# Antibody variants against a Cellvibrionaceae pseudouridine synthase

The target is a pseudouridine synthase from Cellvibrionaceae, possibly a single domain of it: MTAVLSILSAIETELKSTQLWSEQRPSDEALASSQPFCIDTLTLPQWIQFVLLERLKHMIKLDTPLPAQCGVAPMAEEYFKPTNDGQRLIALLNELDQVLSRQTTR

The starting antibody Fv, numbered sequentially along each chain: VH: QVQLQQSGGGSVKPGGSLKLSCSASGFDITTAAMSWVRQTPEKRLEWVASMGVGGRIKYPDTVKGRFTISRDTVKNIVYLQMSSLRSEDTAMYYCVRRIFYLMYWGQGTTVTVSS VL: DVLLTQTPLSLPVSLGEQASISCRSSQSLVNSRFGKDLEWYLQKPGQSPKLLIYKASNRASGVPDRFSGSGSGTDFTLKISRVEAEDLGIYYCFQDLHFPLTFGGGTKLEIK

A model of the two together, with the target as the first chain:
């Protein structure tokens, strides 16, 4: 749990330091998109901030079993094309999956 | 909603310069990769410039050194500065926003390079 | 540079017929993490291009299920099961796996 919380904090810090952290929450309609990662209504940084981070933090608070992986890093690779910015964020998302995988094998 | 409104096209002679503008509304241009794609009179599509979310810039060799993509994050405008223009640069120029695989295209701006 | 070769260049069809458009790449478009990095775009007359298919086979939001994409490696196909008048325009395939980013030459779908 501490390792997961550390990675989530690092992801939040990276989003803020790269100016990808939003001050305004998306609408409930945008968050309820039926498309994977809400690709029709959200940017990937918004999805990470308002869906991924919130969901994982909530699950940790409730002591609910975490998923074995979130699989967000490949989507981030696509999102940052063609210039391949965002490599540090992608690395953190991969590390999140590594930590989650170790916890579920226990 | 999301709109990309383009301006700044026109006719120039070879060797001339033009600056295209792409005014974005409904999103912050720093949160998406912004690109310029041109369509030739023969209806071929060619990528000519990109600025990524983190501000990194790429060009194909065909325009590198002649074209410059830039942005004004306060006015929410993306620019394409074109110099040393050639007749083969004659095209409809589209400003394009990329989110994942979803590309949003502006209305296009015509550039004609002829004597 | 990756060359995307589309065939046919022009495709006349009757309404209600099936249409099939081929895109062949000079290099593999398989992305080791996400599969197939091939997109299809439609430019209707007087409009800007719009995304139809991503990752070779996934329909974008709002795209009718009569559109389907398939293929792998270097060979990809877009099919329209029953052509409607609104499907007229120029179809382009696109890749961004290999630098520089490249489009196919286009296939004009037109009614007989």

All structures described here, and every gain, loss or lack of change, are estimated by computation rather than measured.

## 1. Heavy Phe100Leu

Heavy Phe100Leu is predicted to be deleterious. In the starting design, this CDR-H3 ring lies against a largely hydrophobic patch formed by target Ile39, Leu44, Met75 and Tyr79. With leucine, the complex cannot be modelled reliably. Leucine is also hydrophobic, but probably too small to cover the same surface.

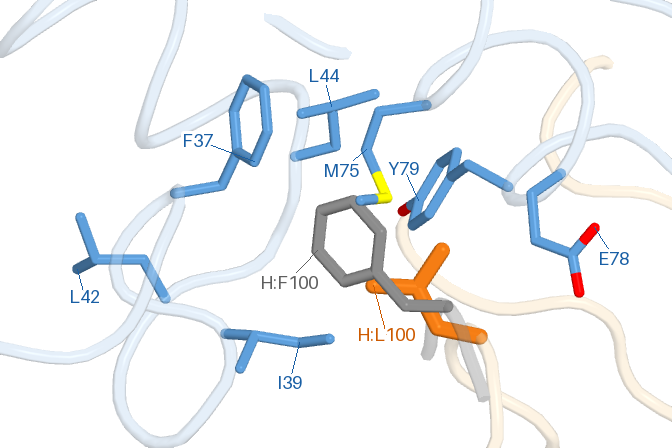
Heavy Phe100Leu near target Ile39, Leu44, Met75 and Tyr79, with the old side chain gray, the new one orange and target residues blue. Throughout, dashed lines are the polar contacts of just the one model drawn; the text follows the consensus of the predictions, so the two can differ.

## 2. Heavy Ala33Trp + light Phe34Ile

Together, heavy Ala33Trp + light Phe34Ile are predicted to be damaging. Heavy Ala33, in CDR-H1, just grazes target Lys81 and Pro82, while light Phe34, in CDR-L1, rests on target Pro74, Met75 and Glu78. The variant has no dependable binding geometry. Tryptophan may crowd a tight spot, or isoleucine may reach too little of the helix, and the two effects cannot be separated.

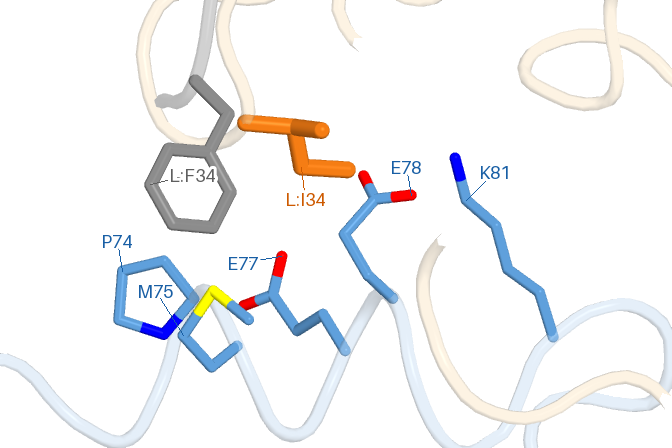
Light Phe34Ile laid onto the earlier design's pose, near target Pro74, Met75 and Glu78.

## 3. Heavy Phe100Glu + light Asp37Pro

A strongly deleterious effect is predicted for heavy Phe100Glu + light Asp37Pro. The antibody's position on the target becomes uncertain, and either replacement could be responsible. Glutamate offers a charge to the hydrophobic patch that heavy Phe100 covers. Proline removes the salt bridge from light Asp37 to target Lys81 and may distort CDR-L1, although it also removes a like charge near target Glu78.

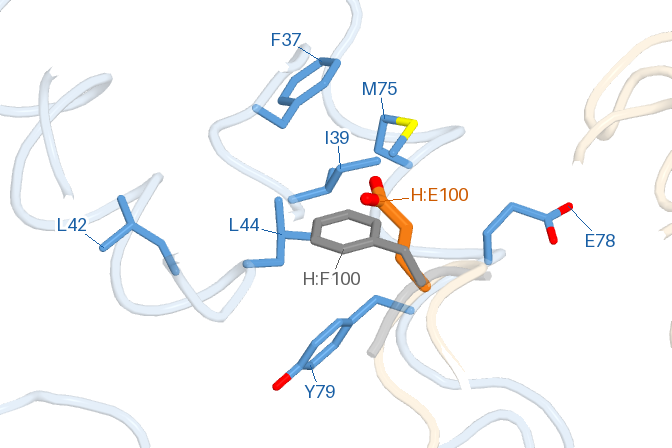
Heavy Phe100Glu laid onto the earlier design's pose, near target Ile39, Leu44, Met75 and Tyr79.

## 4. Heavy Gly52Asn

Heavy Gly52Asn is predicted to be severely damaging. The backbone of this CDR-H2 glycine hydrogen-bonds to target Thr83, and with asparagine no convincing complex emerges. The two loops probably approach too closely to admit a side chain, or the antibody loop needs a conformation that glycine adopts most easily.

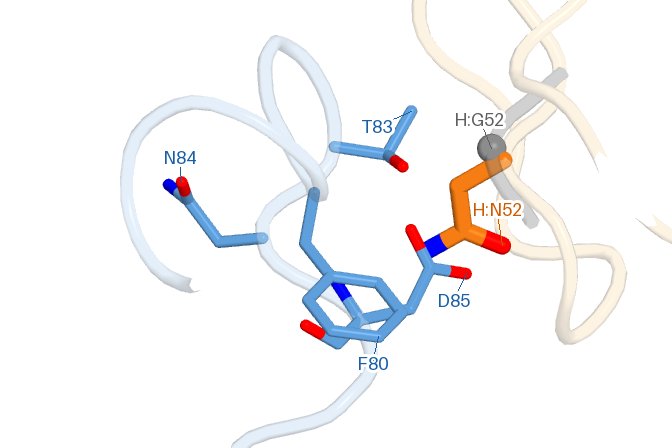
Heavy Gly52Asn laid onto the earlier design's pose, near target Thr83, Asn84 and Asp85.

## 5. Light Phe34Arg

Light Phe34Arg is predicted to be beneficial, and the variant becomes the best design so far. The ring's contacts with target Pro74, Met75 and Glu78 give way to an arginine lying against target Lys81, a like charge. Elsewhere, heavy Arg56 gains contact with target Asp85, and light Asp96 is no longer close to the like charge of target Glu78. Heavy Ile99 loses target Tyr79, and light Arg33 loses a hydrogen bond to target Asn94.

These contacts do not readily explain the gain. A positive side chain may suit the wider neighbourhood, which includes the acidic target residues Glu77 and Glu78.

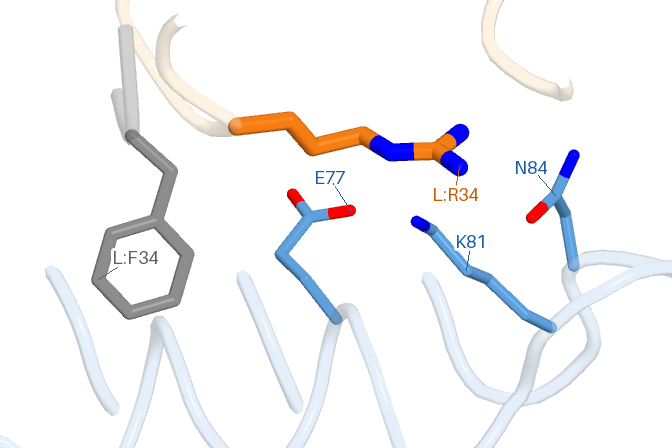
Light Phe34Arg near target Glu77, Lys81 and Asn84, with the old binder laid onto the new pose.

## 6. Heavy Ile99Val + heavy Leu102Arg

The pair heavy Ile99Val + heavy Leu102Arg is predicted to be advantageous, and both replacements join light Arg34 in the best design so far. At CDR-H3 position 99, neither side chain touches the target consistently. Heavy Leu102 leans on target Ile39, whereas the arginine has no settled partner in this model. Heavy Ser50 also loses its contact with target Pro82, and heavy Arg98 its salt bridge to target Glu78. The contacts leave the improvement unexplained, and neither replacement can be credited alone.

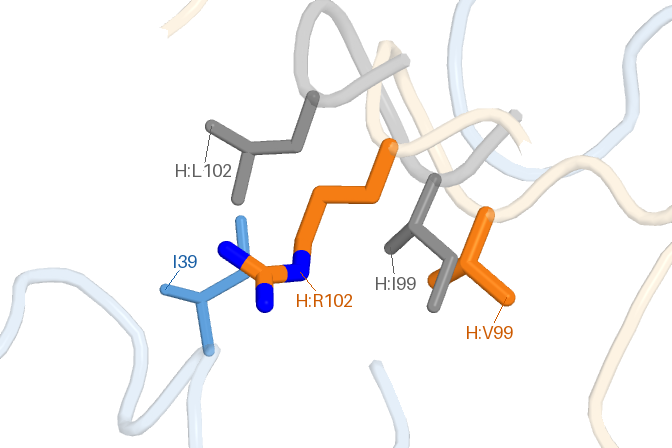
Heavy Leu102Arg and heavy Ile99Val, shown with target Ile39.

## 7. Light Lys55Arg + light Leu101Ile

Light Lys55Arg + light Leu101Ile is predicted to be deleterious. Light Lys55, in CDR-L2, forms a salt bridge with target Glu78 while sitting near target Lys81. Arginine keeps the charge but makes no lasting contact. In CDR-L3, isoleucine meets target Pro82 just as leucine does.

Target Glu78 changes partners, gaining salt bridges to heavy Arg98 and light Arg34 but losing a hydrogen bond from heavy Tyr101. Light Arg34 also reaches target Pro74. The rearranged network may be less favorable, though a cost from the isoleucine cannot be excluded.

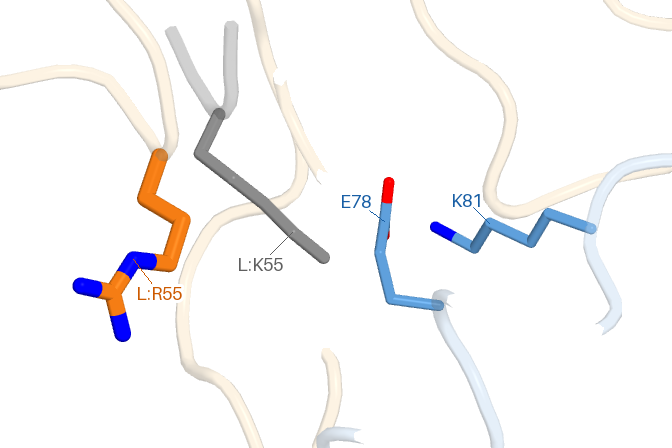
Light Lys55Arg near target Glu78 and Lys81.

## 8. Heavy Gly52Asp + heavy Lys58Phe

Heavy Gly52Asp + heavy Lys58Phe is predicted to be highly damaging. In the best design so far, heavy Gly52 skims target Thr83 and Asp85, while heavy Lys58 lies along target Thr83 and hydrogen-bonds to its backbone. The variant cannot be placed with confidence. Aspartate would add bulk and a negative charge beside target Asp85, and a phenylalanine side chain cannot donate the lysine's hydrogen bond. Both may contribute.

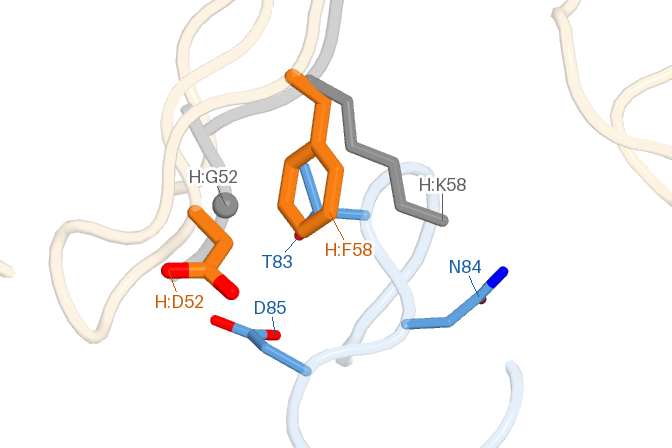
Heavy Lys58Phe and heavy Gly52Asp laid onto the earlier design's pose, near target Thr83, Asn84 and Asp85.

## 9. Heavy Arg56Gly

The prediction for heavy Arg56Gly is deleterious. This CDR-H2 arginine stretches across target Thr83 and Asp85 and hydrogen-bonds to the backbone of target Asn84. Glycine retains only the hydrogen bond from its own backbone to target Asp85. Heavy Ser50 regains target Pro82, while light Arg33 stops resting against target Glu77. The long, polar side chain appears to supply a hold on the target loop that the backbone alone cannot.

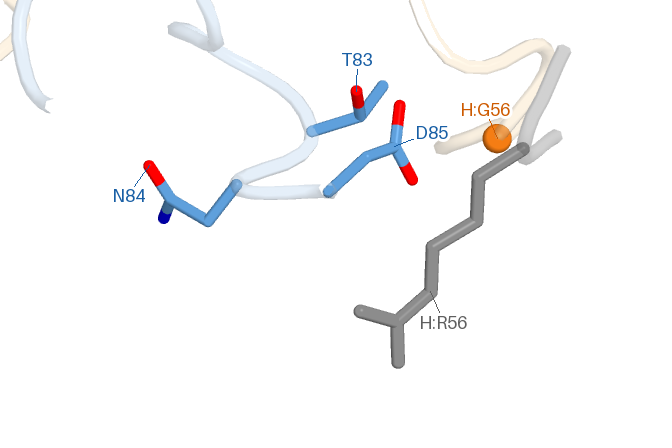
Heavy Arg56Gly near target Thr83, Asn84 and Asp85.

## 10. Heavy Ser50Gly + heavy Gly52Tyr

Heavy Ser50Gly + heavy Gly52Tyr is predicted to be markedly deleterious. Both original CDR-H2 residues touch the target only lightly, the serine at Pro82 and Thr83 and the glycine at Thr83 and Asp85. No reliable complex is obtained after replacement. Crowding by tyrosine would agree with the asparagine and aspartate variants at heavy position 52, although losing the serine may also matter.

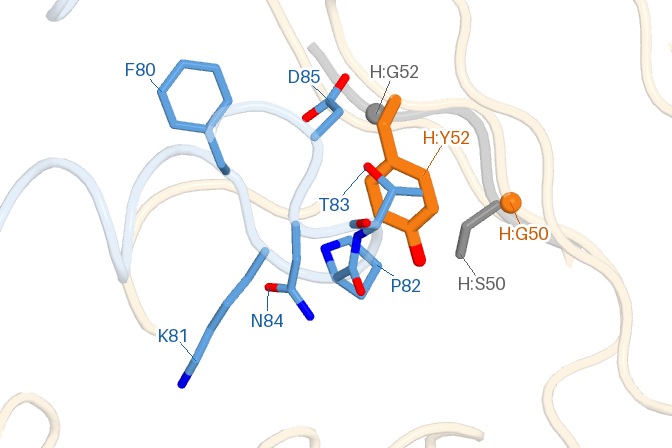
Heavy Gly52Tyr and heavy Ser50Gly laid onto the earlier design's pose, near target Pro82, Thr83 and Asp85.

## 11. Heavy Val53Leu

Though chemically conservative, heavy Val53Leu is predicted to be very damaging. The CDR-H2 valine nestles against target Tyr79 and Phe80, and with leucine the binding arrangement is no longer well defined. Leucine is longer and branches farther from the backbone, so the result suggests that this site selects for a compact shape as well as hydrophobicity.

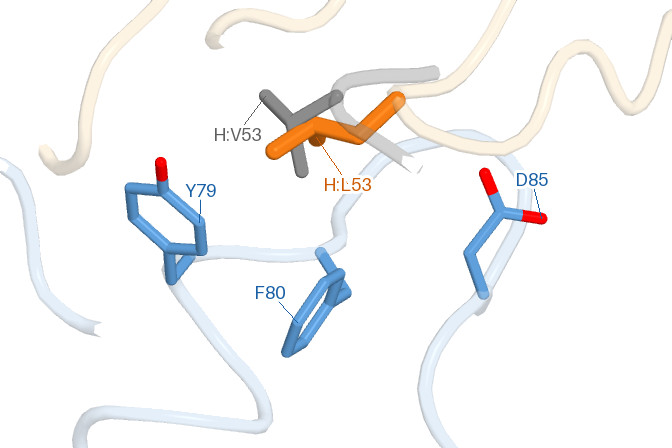
Heavy Val53Leu near target Tyr79, Phe80 and Asp85.

## 12. Heavy Ser35Phe + heavy Arg56Val

For heavy Ser35Phe + heavy Arg56Val, the predicted effect is strongly deleterious. Heavy Ser35, in CDR-H1, only brushes target Pro82, whereas heavy Arg56 engages target Thr83, Asn84 and Asp85. The variant yields no trustworthy pose. Valine, like glycine, cannot make the arginine's side-chain hydrogen bond. The larger loss here might reflect crowding by phenylalanine or a poor fit of the branched valine.

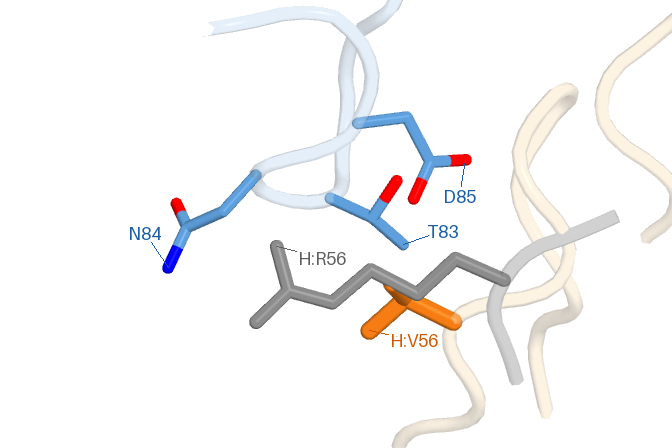
Heavy Arg56Val near target Thr83, Asn84 and Asp85.

## 13. Heavy Phe100Trp + heavy Met103Leu

Heavy Phe100Trp + heavy Met103Leu is predicted to be beneficial, and both are carried into the best design so far. Just before this change, heavy Phe100 contacts target Ile39, Met75, Glu78 and Tyr79. Tryptophan exchanges Glu78 for Leu44 and keeps the rest. CDR-H3 position 103 has no persistent target contact with either side chain.

Elsewhere, heavy Ser50 settles against target Pro82, heavy Arg56 against target Asn84 and heavy Val99 against target Thr43. Heavy Thr31 loses target Thr43, heavy Val53 loses target Tyr79, and heavy Arg98 is no longer near the like charge of target Lys81. A broader ring plausibly fills the hydrophobic patch better, consistent with the leucine and glutamate variants at position 100. However, heavy Met103Leu could also contribute by shaping the loop.

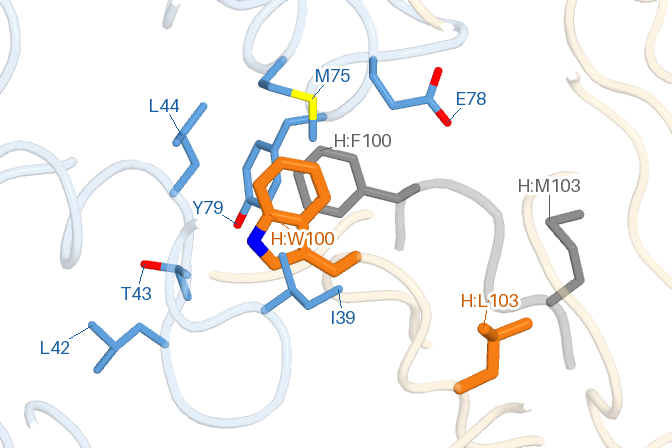
Heavy Phe100Trp and heavy Met103Leu, shown with target Ile39, Leu44, Met75, Glu78 and Tyr79.

## 14. Light Tyr54Leu + light Leu97Val

Light Tyr54Leu + light Leu97Val is predicted to be severely damaging. Light Tyr54, in the framework, makes a glancing contact with target Ile39, as light Leu97 in CDR-L3 does with target Lys81. Neither smaller replacement keeps in touch with the target. Heavy Val53 recovers target Tyr79, and heavy Arg56 no longer lies against target Asn84. Such modest changes hardly explain so large a loss, so one or both original residues may support the surrounding loops.

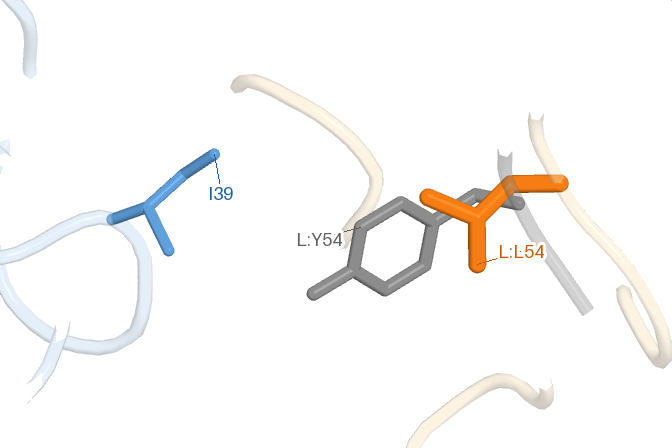
Light Tyr54Leu near target Ile39.

## 15. Heavy Ile29Phe

Heavy Ile29Phe is predicted to be neutral, and isoleucine is retained. Neither side chain makes a sustained target contact from this CDR-H1 position, which probably explains why one hydrophobic residue can stand in for the other.

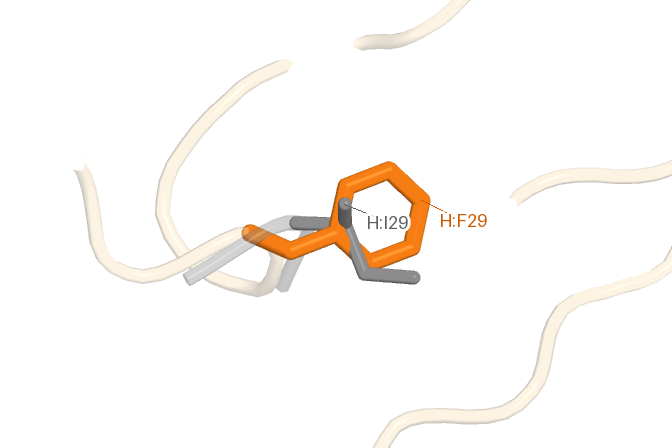
Heavy Ile29Phe, with no target residue close enough to be drawn.

## 16. Heavy Lys58Tyr + heavy Arg102His

A strongly deleterious result is predicted for heavy Lys58Tyr + heavy Arg102His. In the best design so far, heavy Arg102 now hydrogen-bonds to the backbone of target Ile39 and Leu42 and lies against target Asp40 and Thr41. The shorter histidine keeps none of these contacts. At heavy position 58, tyrosine only grazes target Thr83, which lysine contacts more fully.

Heavy Ser50 also loses target Pro82, and heavy Arg56 loses its hold on target Asn84. Heavy Val53 gains target Tyr79 and heavy Trp100 gains target Glu78, while heavy Arg98 comes near the like charge of target Lys81. The variant seems to loosen its grip on two target loops, although the share of each replacement is unknown.

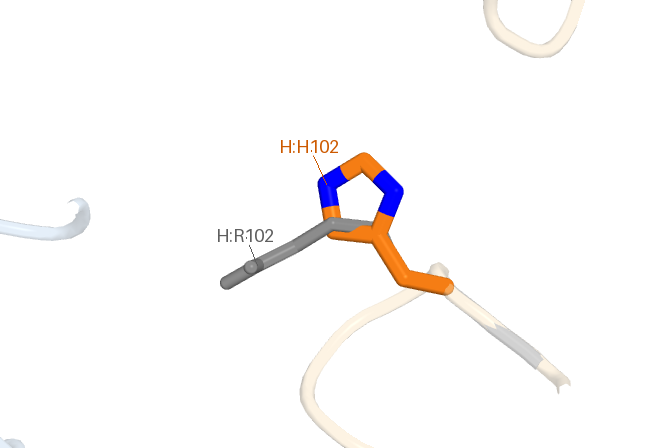
Heavy Arg102His with the old binder laid onto the new pose and no target residue close enough to be drawn.

## The final design and the target's preferences

The best design overall is variant 13, which carries light Phe34Arg + heavy Ile99Val + heavy Phe100Trp + heavy Leu102Arg + heavy Met103Leu. It is predicted to be far better than the starting antibody, and its interface is modelled with confidence.

Its sequence is: VH: QVQLQQSGGGSVKPGGSLKLSCSASGFDITTAAMSWVRQTPEKRLEWVASMGVGGRIKYPDTVKGRFTISRDTVKNIVYLQMSSLRSEDTAMYYCVRRVWYRLYWGQGTTVTVSS VL: DVLLTQTPLSLPVSLGEQASISCRSSQSLVNSRRGKDLEWYLQKPGQSPKLLIYKASNRASGVPDRFSGSGSGTDFTLKISRVEAEDLGIYYCFQDLHFPLTFGGGTKLEIK

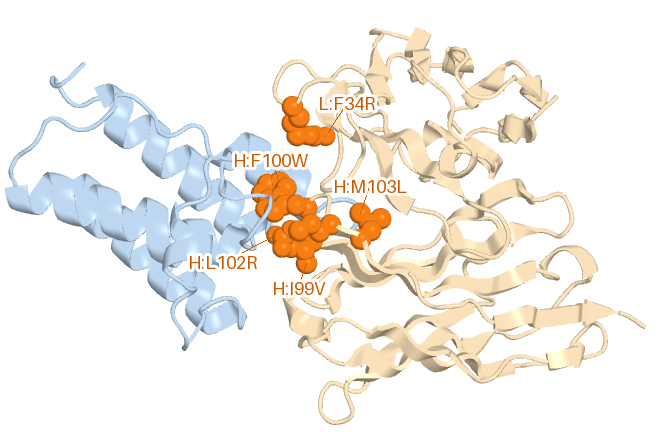
The whole final complex, with the target pale blue, the binder pale orange and the side chains that differ from the start as orange spheres.

The predictions favor a large aromatic side chain at heavy position 100, covering target Ile39, Leu44, Met75 and Tyr79. Beside it, they favor arginine at heavy position 102, long enough to hydrogen-bond to the backbone of target Ile39 and Leu42. Both preferred residues arrived in paired replacements, so their individual contributions remain inferred.

Along the target loop from Pro82 to Asp85, the predictions favor a closely fitting CDR-H2, with glycine at heavy position 52 and compact valine at 53. The backbones of heavy Gly54 and Gly55 hydrogen-bond to target Asp85, while the long, basic heavy Arg56 and Lys58 lie along the loop.

The light chain supplies complementary charges. In the final model, light Arg33 pairs with target Glu77, light Lys55 with target Glu78, and light Arg34 with both, which may explain its advantage over phenylalanine. Light Asp37 and Asp96 pair with target Lys81.

The predictions argue against any of the side chains tried at heavy position 52, leucine at heavy 53, a smaller or acidic residue at heavy 100, and a shortened side chain at heavy 56. With less certainty, since these changes came in pairs, they also disfavor rings at heavy 33, 35 and 58, histidine at heavy 102, and trimming light Tyr54 and Leu97.